Mutating a nanobody against an MmcQ/YjbR family protein

An isoleucine stood at the start of a helix on the target, its hydrophobic side chain ringed by aromatic residues of the starting nanobody. The target was a predicted DNA-binding protein of the MmcQ/YjbR family from Eubacteriales.

Target sequence: MNRSELEKFISDNYVCTSDFPWMQYPNFRVFRHPNNKKWFAVIMDIPKNKIGLPSDDIISVVNLKSDPIMVGSLLRENGFYPAYHMTKSSWISVVLEGSADDEKIKMLLDISFEATAVK

Starting nanobody: EVQLLESGGGEVQPGGSLRLSCAASGFTFSSHAMSWYRQAPGKQREWVSTINSKGRTIYAESVKGRFTISRDNAKNTLYLQMSSLRAEDTAVYYCAATMFVYTDPSEDDDTFKYYWGQGTLVTVKP

Structure prediction before any mutation:
């Protein structure tokens, strides 16, 4: 699932708003709960070296929120990296079109959405 | 008050199978994601699998294809069917509900609250 497909999936399946809050990073898109404005997904196109990989190639990543023990376990798997641009203890970066399959990404998205849906 | 009670642990030979159960009370079980975690002696606790309220599942790669998480909302019970067990699966297995704890308005200060059972020991003999 590429970035455009993920963006459509989120918009079609979640009650959310989105915006581009960083003028200097115009492709960084934040998906939010409408009622509390909390972020549940952040999609970014970044050079691989921003997540510690030895390349300047541009990749798409999604940041998703999860409990710290699950984050620690996922970091031992391919396709998961310490969260870029966010708190690393409860957020994780997932490389799109990488080792994490679509069903894993969709479940992680559900987890992040539920974790941030506080009223 | 949230209560989670695990059962079904025991000793098994390599390649064997066990089914763990977790009886839940004190919250609306059918509306919450439920998870299994495990802790081997001298190791940090690690995540095994999660099932959400819609029945969607996710597994750690180390157990994918060998373990199956399921739930029975009528009985408020979470299950873990374990097969093809290996020595590295030896651990105390914990049923968990992870709930978001309301904190300061900053998103970075939010925390998760874990509700744990007492655990059930699974020993895979060498």
């Amino acid at each position: 699932m590429n970035r455009s497909e993920l963006e459509k999936f989120i918009s079609d399946n979640y009650v959310c708003t989105s915006d581009f809050p960083w003028m200097q990073y115009p492709n960084f898109r934040v998906f939010r709960h409408p009622n509390n404005k909390k972020w549940f997904a952040v999609i970014m196109d970044i050079p691989k070296n921003k997540i510690g990989l030895p390349s300047d190639d541009i990749i798409s990543v999604v940041n998703l929120k999860s409990d710290p023990i699950m984050v620690g376990s996922l970091l031992r798997e391919n396709g998961f990296y310490p969260a870029y641009h966010m708190t690393k203890s409860s957020w994780i970066s997932v490389v799109l079109e990488g080792s994490a399959d679509d069903e894993k990404i969709k479940m992680l998205l559900d987890i992040s959405f539920e974790a941030t849906a506080v009223k | 008050e949230v209560q989670l009670l695990e059962s079904g642990g025991g000793e098994v030979q390599p390649g064997g199978s066990l089914r763990l159960s977790c009886a839940a009370s004190g919250f609306t079980f059918s509306s919450h994601a439920m998870s299994w975690y495990r802790q081997a002696p001298g190791k940090q606790r690690e995540w095994v699998s999660t099932i959400n309220s819609k029945g969607r599942t996710i597994y750690a790669e180390s157990v994918k294809g060998r373990f199956t998480i399921s739930r029975d909302n009528a009985k408020n019970t979470l299950y873990l069917q374990m097969s093809s067990l290996r020595a590295e699966d030896t651990a105390v297995y914990y049923c968990a509900a992870t709930m978001f704890v309301y904190t300061d308005p900053s998103e970075d200060d939010d925390t998760f609250k874990y509700y744990w059972g007492q655990g059930t020991l699974v020993t895979v003999k060498p």

All structures and binding outcomes here were computational estimates, and none was measured. Residues are numbered sequentially along each chain, not by an antibody scheme.

That isoleucine was target I69, and it touched binder Y37, Y114 and W116. Binder W47, in the framework, lay along the same helix. Of the nanobody's variable loops, CDR2 faced another helix around target M107, while CDR3 covered the loop containing target D67. Each mutant was made from the incumbent, the best design so far, and compared with it.

The first mutant changed R to K at position 56 in CDR2, and the modelled interface held roughly steady. The arginine had formed salt bridges with target E103 and D110 and leaned on K106 and M107. Lysine kept the positive charge but only grazed target M107. Elsewhere, binder Y102 reached target K38 and binder T50 lost M107. The salt bridges seemed dispensable, as exposed ion pairs often are, and the mutation was not kept.

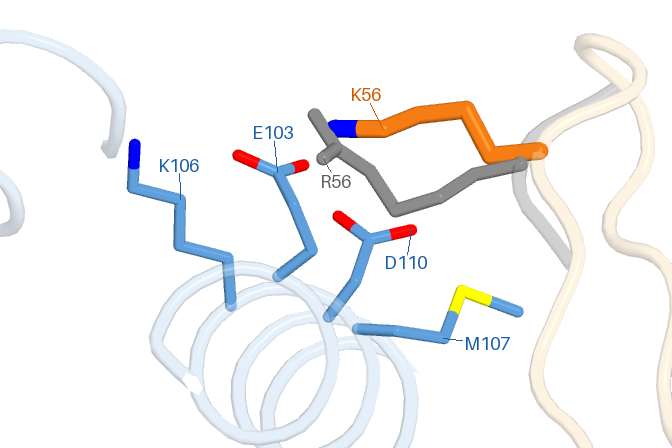
R to K at position 56 near target E103, K106, M107 and D110, with the old side chain gray, the new one orange and target residues blue. These views use one predicted model apiece and draw its polar contacts as dashes; a bond that most other predictions lack is treated as absent in the text.

With Y to E at position 114 in CDR3, the modelled interface deteriorated sharply. The tyrosine had rested against target D67, P68 and I69, hydrogen bonding to D67 and to the backbone of I69. Glutamate gave up all of this and put a negative charge beside that aspartate. Lost packing and repulsion probably both contributed, and tyrosine stayed.

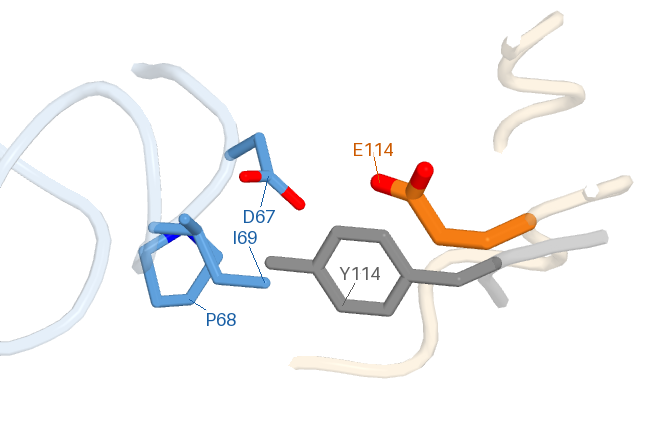
Y to E at position 114, beside target D67, P68 and I69.

Changing F to L at position 100 in CDR3 gave a mutant that was superior by the score. Phenylalanine had touched target A115, whereas leucine met the neighbouring T116 at the end of the helix. Other contacts shifted too: binder T50 moved from target M107 to I111, binder S53 gained a hydrogen bond to target E114, and binder F112 traded target A115 for S90. The smaller hydrophobic side chain may have let the nanobody settle better along this helix. This mutant became the incumbent.

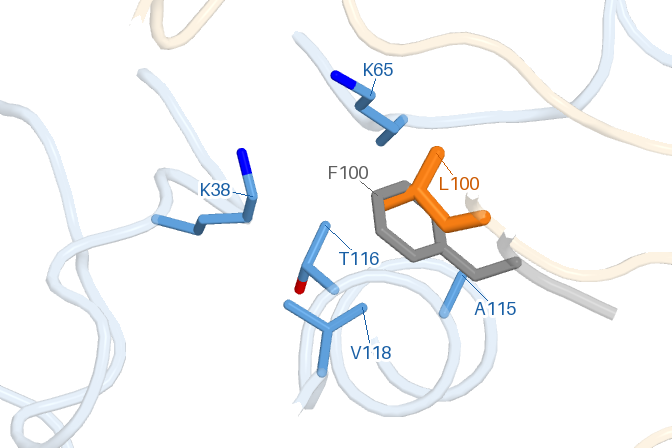
F to L at position 100, with target K38, K65, A115, T116 and V118.

The mutation S to N at position 106 in CDR3 made little difference by the score. Serine had only brushed target K38, and asparagine found no consistent partner. Exchanging small polar residues at the rim apparently put little at stake, and the incumbent stood.

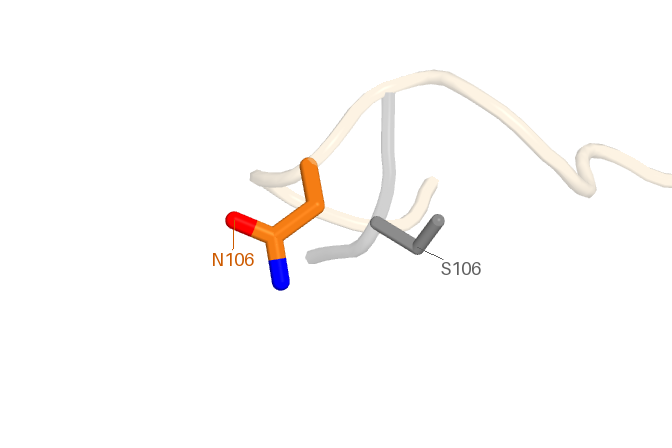
S to N at position 106, with no target residue near enough to be drawn.

The next mutant combined H to Y at position 32 in CDR1 with I to V at position 58 in CDR2, and the modelled interface improved. Histidine had scarcely reached target E114, while tyrosine lay against target K119, whose long aliphatic stem can suit an aromatic ring. Valine, one carbon smaller than isoleucine, let go of target M70 but held K104, M107, L108 and I111. Binder S31 also gained a backbone hydrogen bond to target K119, and binder N52 came against target E114. Neither mutation could be credited alone, and both were carried forward.

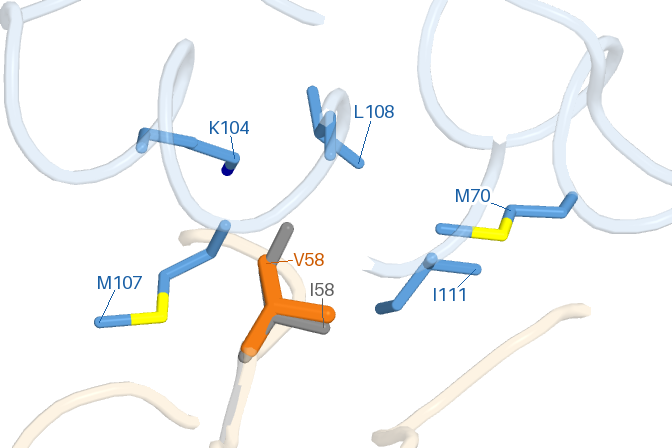
I to V at position 58, among target M70, K104, M107, L108 and I111.

Pairing S to K at position 53 with R to H at position 56, both in CDR2, left the design about level with the incumbent. Lysine replaced serine's hydrogen bonds to target E114 with a salt bridge, while histidine lost arginine's bridge to target D110 and hardly reached M107. The CDR1 contacts with target K119 also disappeared. Gains and losses may have cancelled, and neither mutation was adopted.

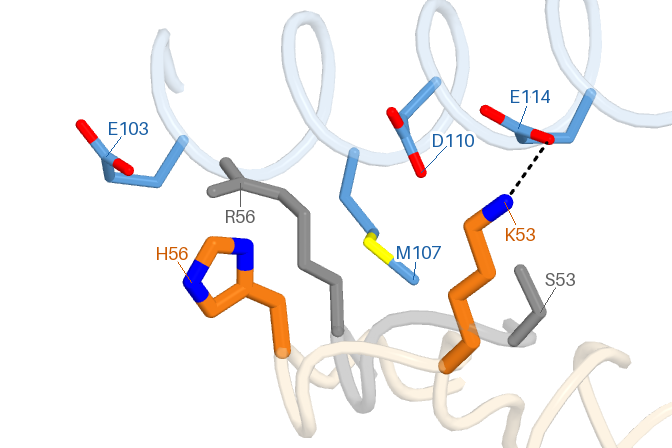
S to K at position 53 and R to H at position 56, with target E103, M107, D110 and E114.

After T to I at position 98 in CDR3, the modelled interface was much the same. Both side chains branch close to the backbone, and both sat against target D67. The threonine hydroxyl therefore seemed unnecessary, but extra hydrophobic bulk offered no evident advantage, so threonine remained.

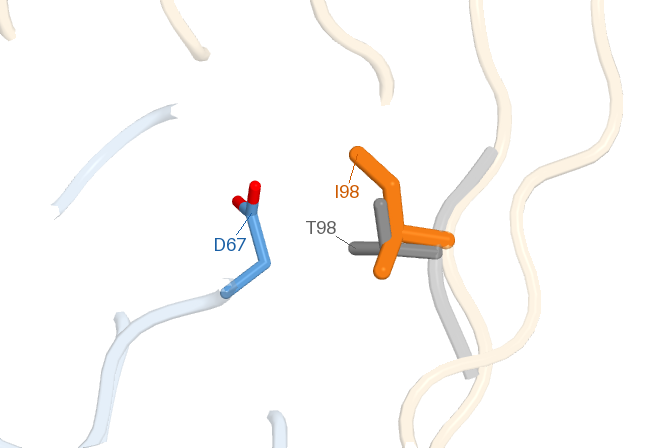
T to I at position 98, next to target D67.

A mutant with F to Y at position 112 in CDR3 was comparable to the incumbent by the score. Either ring covered target K65, S66, D67, P68 and S90, and tyrosine added a hydrogen bond to the backbone of S66. A hydroxyl must give up bonds to water to make such a contact, which may explain the lack of gain. Phenylalanine was retained.

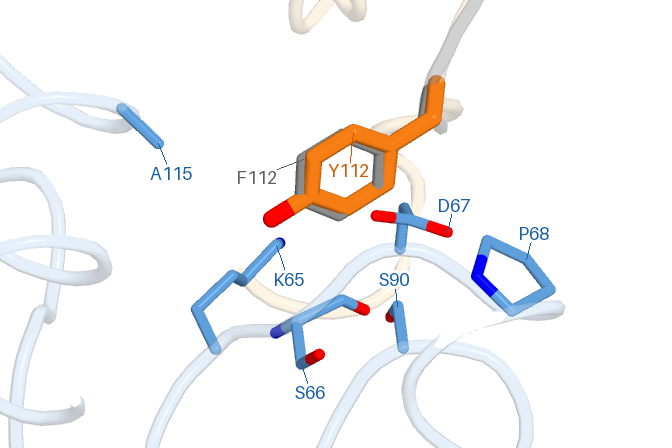
F to Y at position 112, with target K65, S66, D67, P68, S90 and A115.

The mutation Y to N at position 32 in CDR1 left the modelled interface about as good as before. Asparagine lost the contact with target K119 and only skimmed E114. Tyrosine stayed, but its ring appeared optional. This hinted, without proving it, that the valine at binder position 58 had mattered more in the earlier pair.

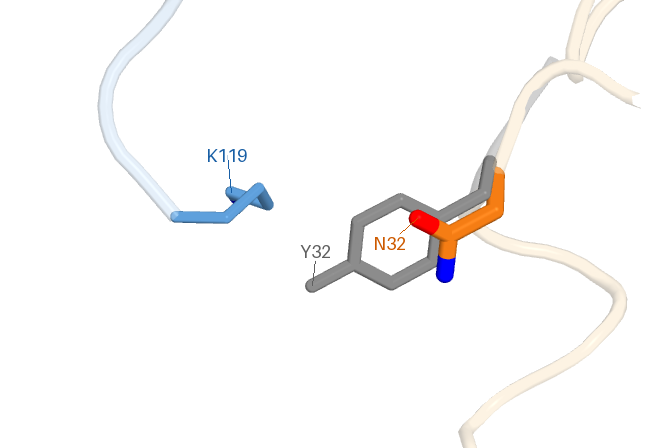
Y to N at position 32, near target K119.

Changing Y to N at position 114 in CDR3 produced a mutant far inferior by the score, and it was dropped. Asparagine still hydrogen bonded to target D67, but lost the ring's packing across D67, P68 and I69 and the bond to the I69 backbone. Distant contacts with target K119 and I111 slipped as well. Since asparagine is neutral, charge repulsion could not be the whole explanation for this position's sensitivity.

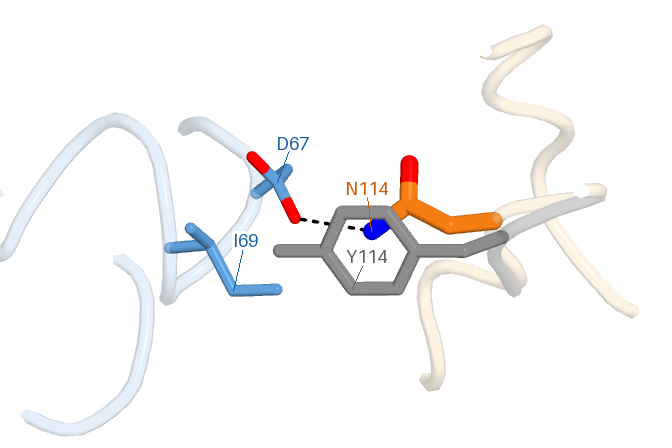
Y to N at position 114 with target D67 and I69, the old binder superimposed on the new pose.

When N to S at position 52 was combined with V to I at position 58, the modelled interface deteriorated. Within CDR2, serine preserved the hydrogen bond to target D110 but lost contact with E114. Isoleucine regained target M70 and gave up I111, and binder Y59 lost its backbone hydrogen bond to target K104. The loop may have sat less snugly on the helix, although the two effects could not be separated. Both mutations were discarded.

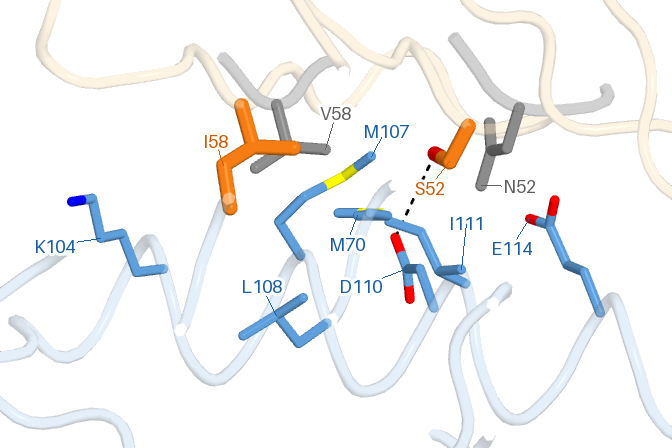
N to S at position 52 and V to I at position 58, with target M70, K104, M107, L108, D110, I111 and E114.

A CDR3 mutant carrying T to H at position 98 and F to W at position 112 was inferior by the score. Histidine touched target D67 just as threonine had. Tryptophan still covered target K65 through P68, reached A115, and hydrogen bonded to S90 instead of simply resting on it. These contacts did not explain the decline, though two enlarged side chains near one loop might have crowded it. The incumbent was unchanged.

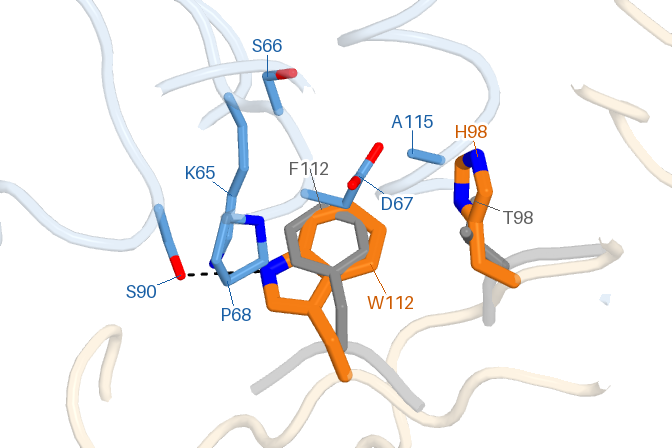
T to H at position 98 and F to W at position 112, with target K65, S66, D67, P68, S90 and A115.

With D to W at position 110 in the binder's CDR3, the modelled interface deteriorated greatly. The aspartate had formed a salt bridge with K38 in a target loop. Tryptophan instead touched target V118 and made a backbone hydrogen bond to K65, while CDR1 lost target K119 and binder T50 moved from target I111 back to M107. Removing a charge suited to this lysine-rich region, adding bulk, or both may have displaced the nanobody. Aspartate was kept.

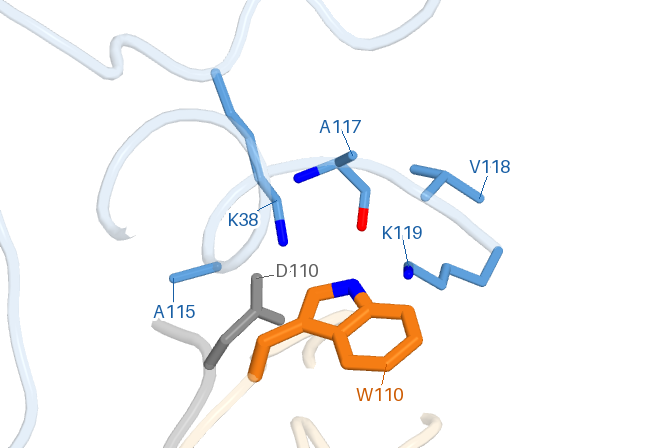
D to W at binder position 110 with target K38, A115, A117, V118 and K119, the old binder superimposed on the new pose.

In CDR1, S to W at position 31 together with Y to W at position 32 brought no real change by the score. Position 31 kept its backbone hydrogen bond to target K119, an interaction that needs no particular side chain, and the new ring at 32 met the same lysine. Binder D108 gained a contact with target M86. This edge seemed to tolerate bulk without rewarding it, and neither tryptophan was carried forward.

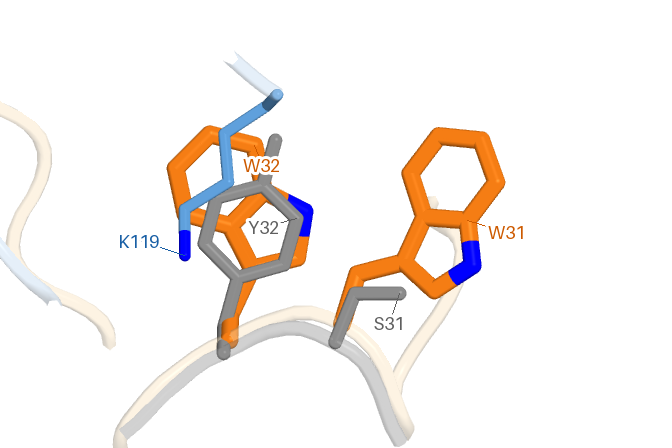
S to W at position 31 and Y to W at position 32, beside target K119.

Another mutant joined Y to E at position 102 with F to Y at position 112, both in CDR3, and it roughly matched the incumbent. Glutamate might have paired with target K38, but like the tyrosine it made only a glancing contact. The ring at 112 kept its packing partners, this time without the added hydrogen bond, and binder P105 came against target K37. Merely placing an opposite charge nearby appeared insufficient, and the pair was set aside.

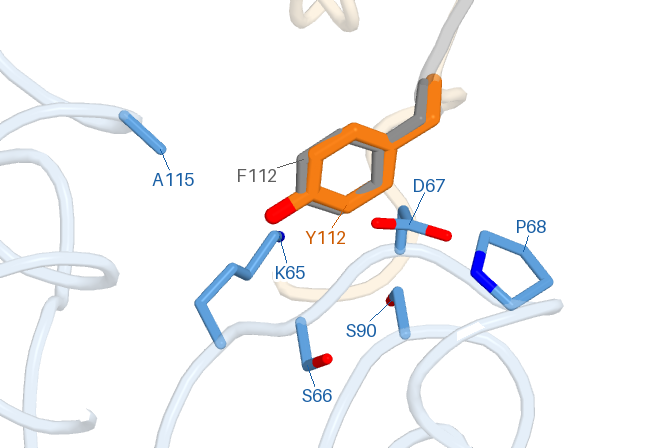
F to Y at position 112, among target K65, S66, D67, P68, S90 and A115.

After R to T at position 56 in CDR2, the modelled interface improved. Threonine maintained the packing against target M107 and D110 and replaced arginine's salt bridge with a hydrogen bond. Binder K54 now formed a salt bridge to target D110, and binder W47 extended onto target I69. Lysine and histidine at 56 had largely lost touch with the helix, whereas compact threonine held on and perhaps left room for binder K54 to supply the charge. This mutant became the incumbent.

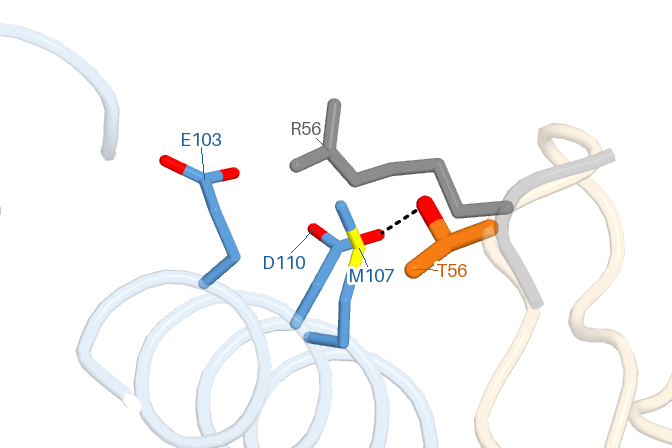
R to T at position 56, with target E103, M107 and D110.

The mutation Y to R at position 114 in CDR3 made the design far inferior by the score, and it was rejected. Arginine formed a salt bridge with target D67 and still touched I69, but lost the packing against D67 and P68 and the hydrogen bond to the I69 backbone. Binder W47 also lost target I69, and binder E107 lost its salt bridge to target R32. Even a complementary charge apparently could not replace the tyrosine's flat ring and well-placed hydroxyl.

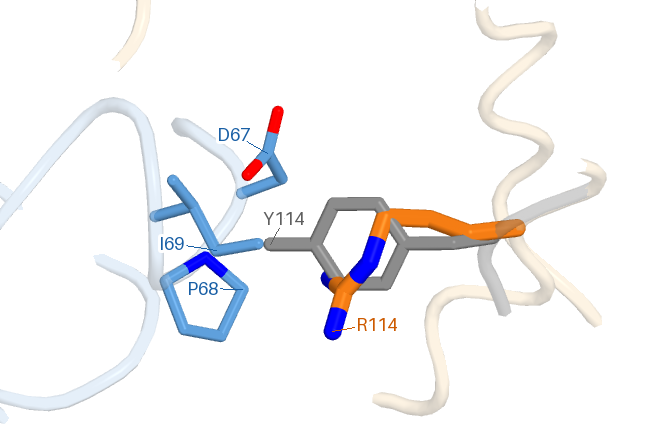
Y to R at position 114, beside target D67, P68 and I69.

The best design overall carried H to Y at position 32, R to T at position 56, I to V at position 58 and F to L at position 100. It was far superior to the starting nanobody by the score, and its interface was predicted with confidence.

Final nanobody: EVQLLESGGGEVQPGGSLRLSCAASGFTFSSYAMSWYRQAPGKQREWVSTINSKGTTVYAESVKGRFTISRDNAKNTLYLQMSSLRAEDTAVYYCAATMLVYTDPSEDDDTFKYYWGQGTLVTVKP

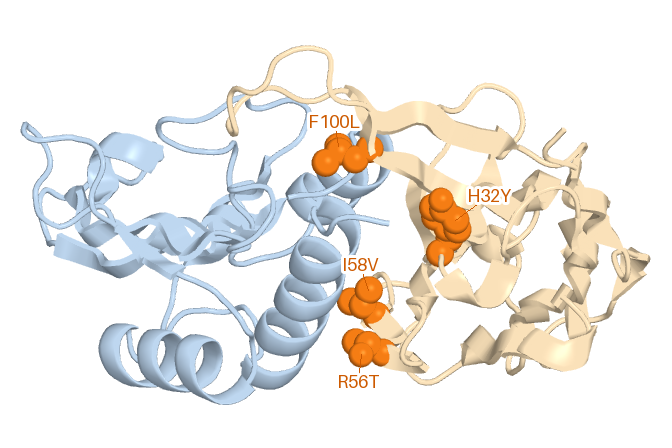
The whole final complex, with the target pale blue, the binder pale orange and the side chains that differ from the start as orange spheres.

Taken together, the predictions favored aromatic cover over target D67, P68 and I69. Tyrosine at binder position 114 was the clearest preference, since the acidic, neutral and basic replacements tried all cost heavily. Position 112 accepted phenylalanine or tyrosine. Framework Y37, W47 and W116 completed the patch, although they were never varied.

Along the target helix from K104 to T116, the predictions favored compact binder side chains: threonine at 56, leucine at 100 and, with less direct evidence, valine at 58. Beside them, polar binder residues at 52 to 54 engaged target D110 and E114. Facing target K38, aspartate at binder position 110 was strongly preferred to tryptophan.

Binder positions 31, 32, 102 and 106 tolerated the substitutions tried. For predicted binding, the changes to avoid were replacing Y114, putting a bulky neutral ring at 110, enlarging 98 and 112 together, and pairing serine at 52 with isoleucine at 58. A close fit generally appeared to count for more than an added hydrogen bond or salt bridge.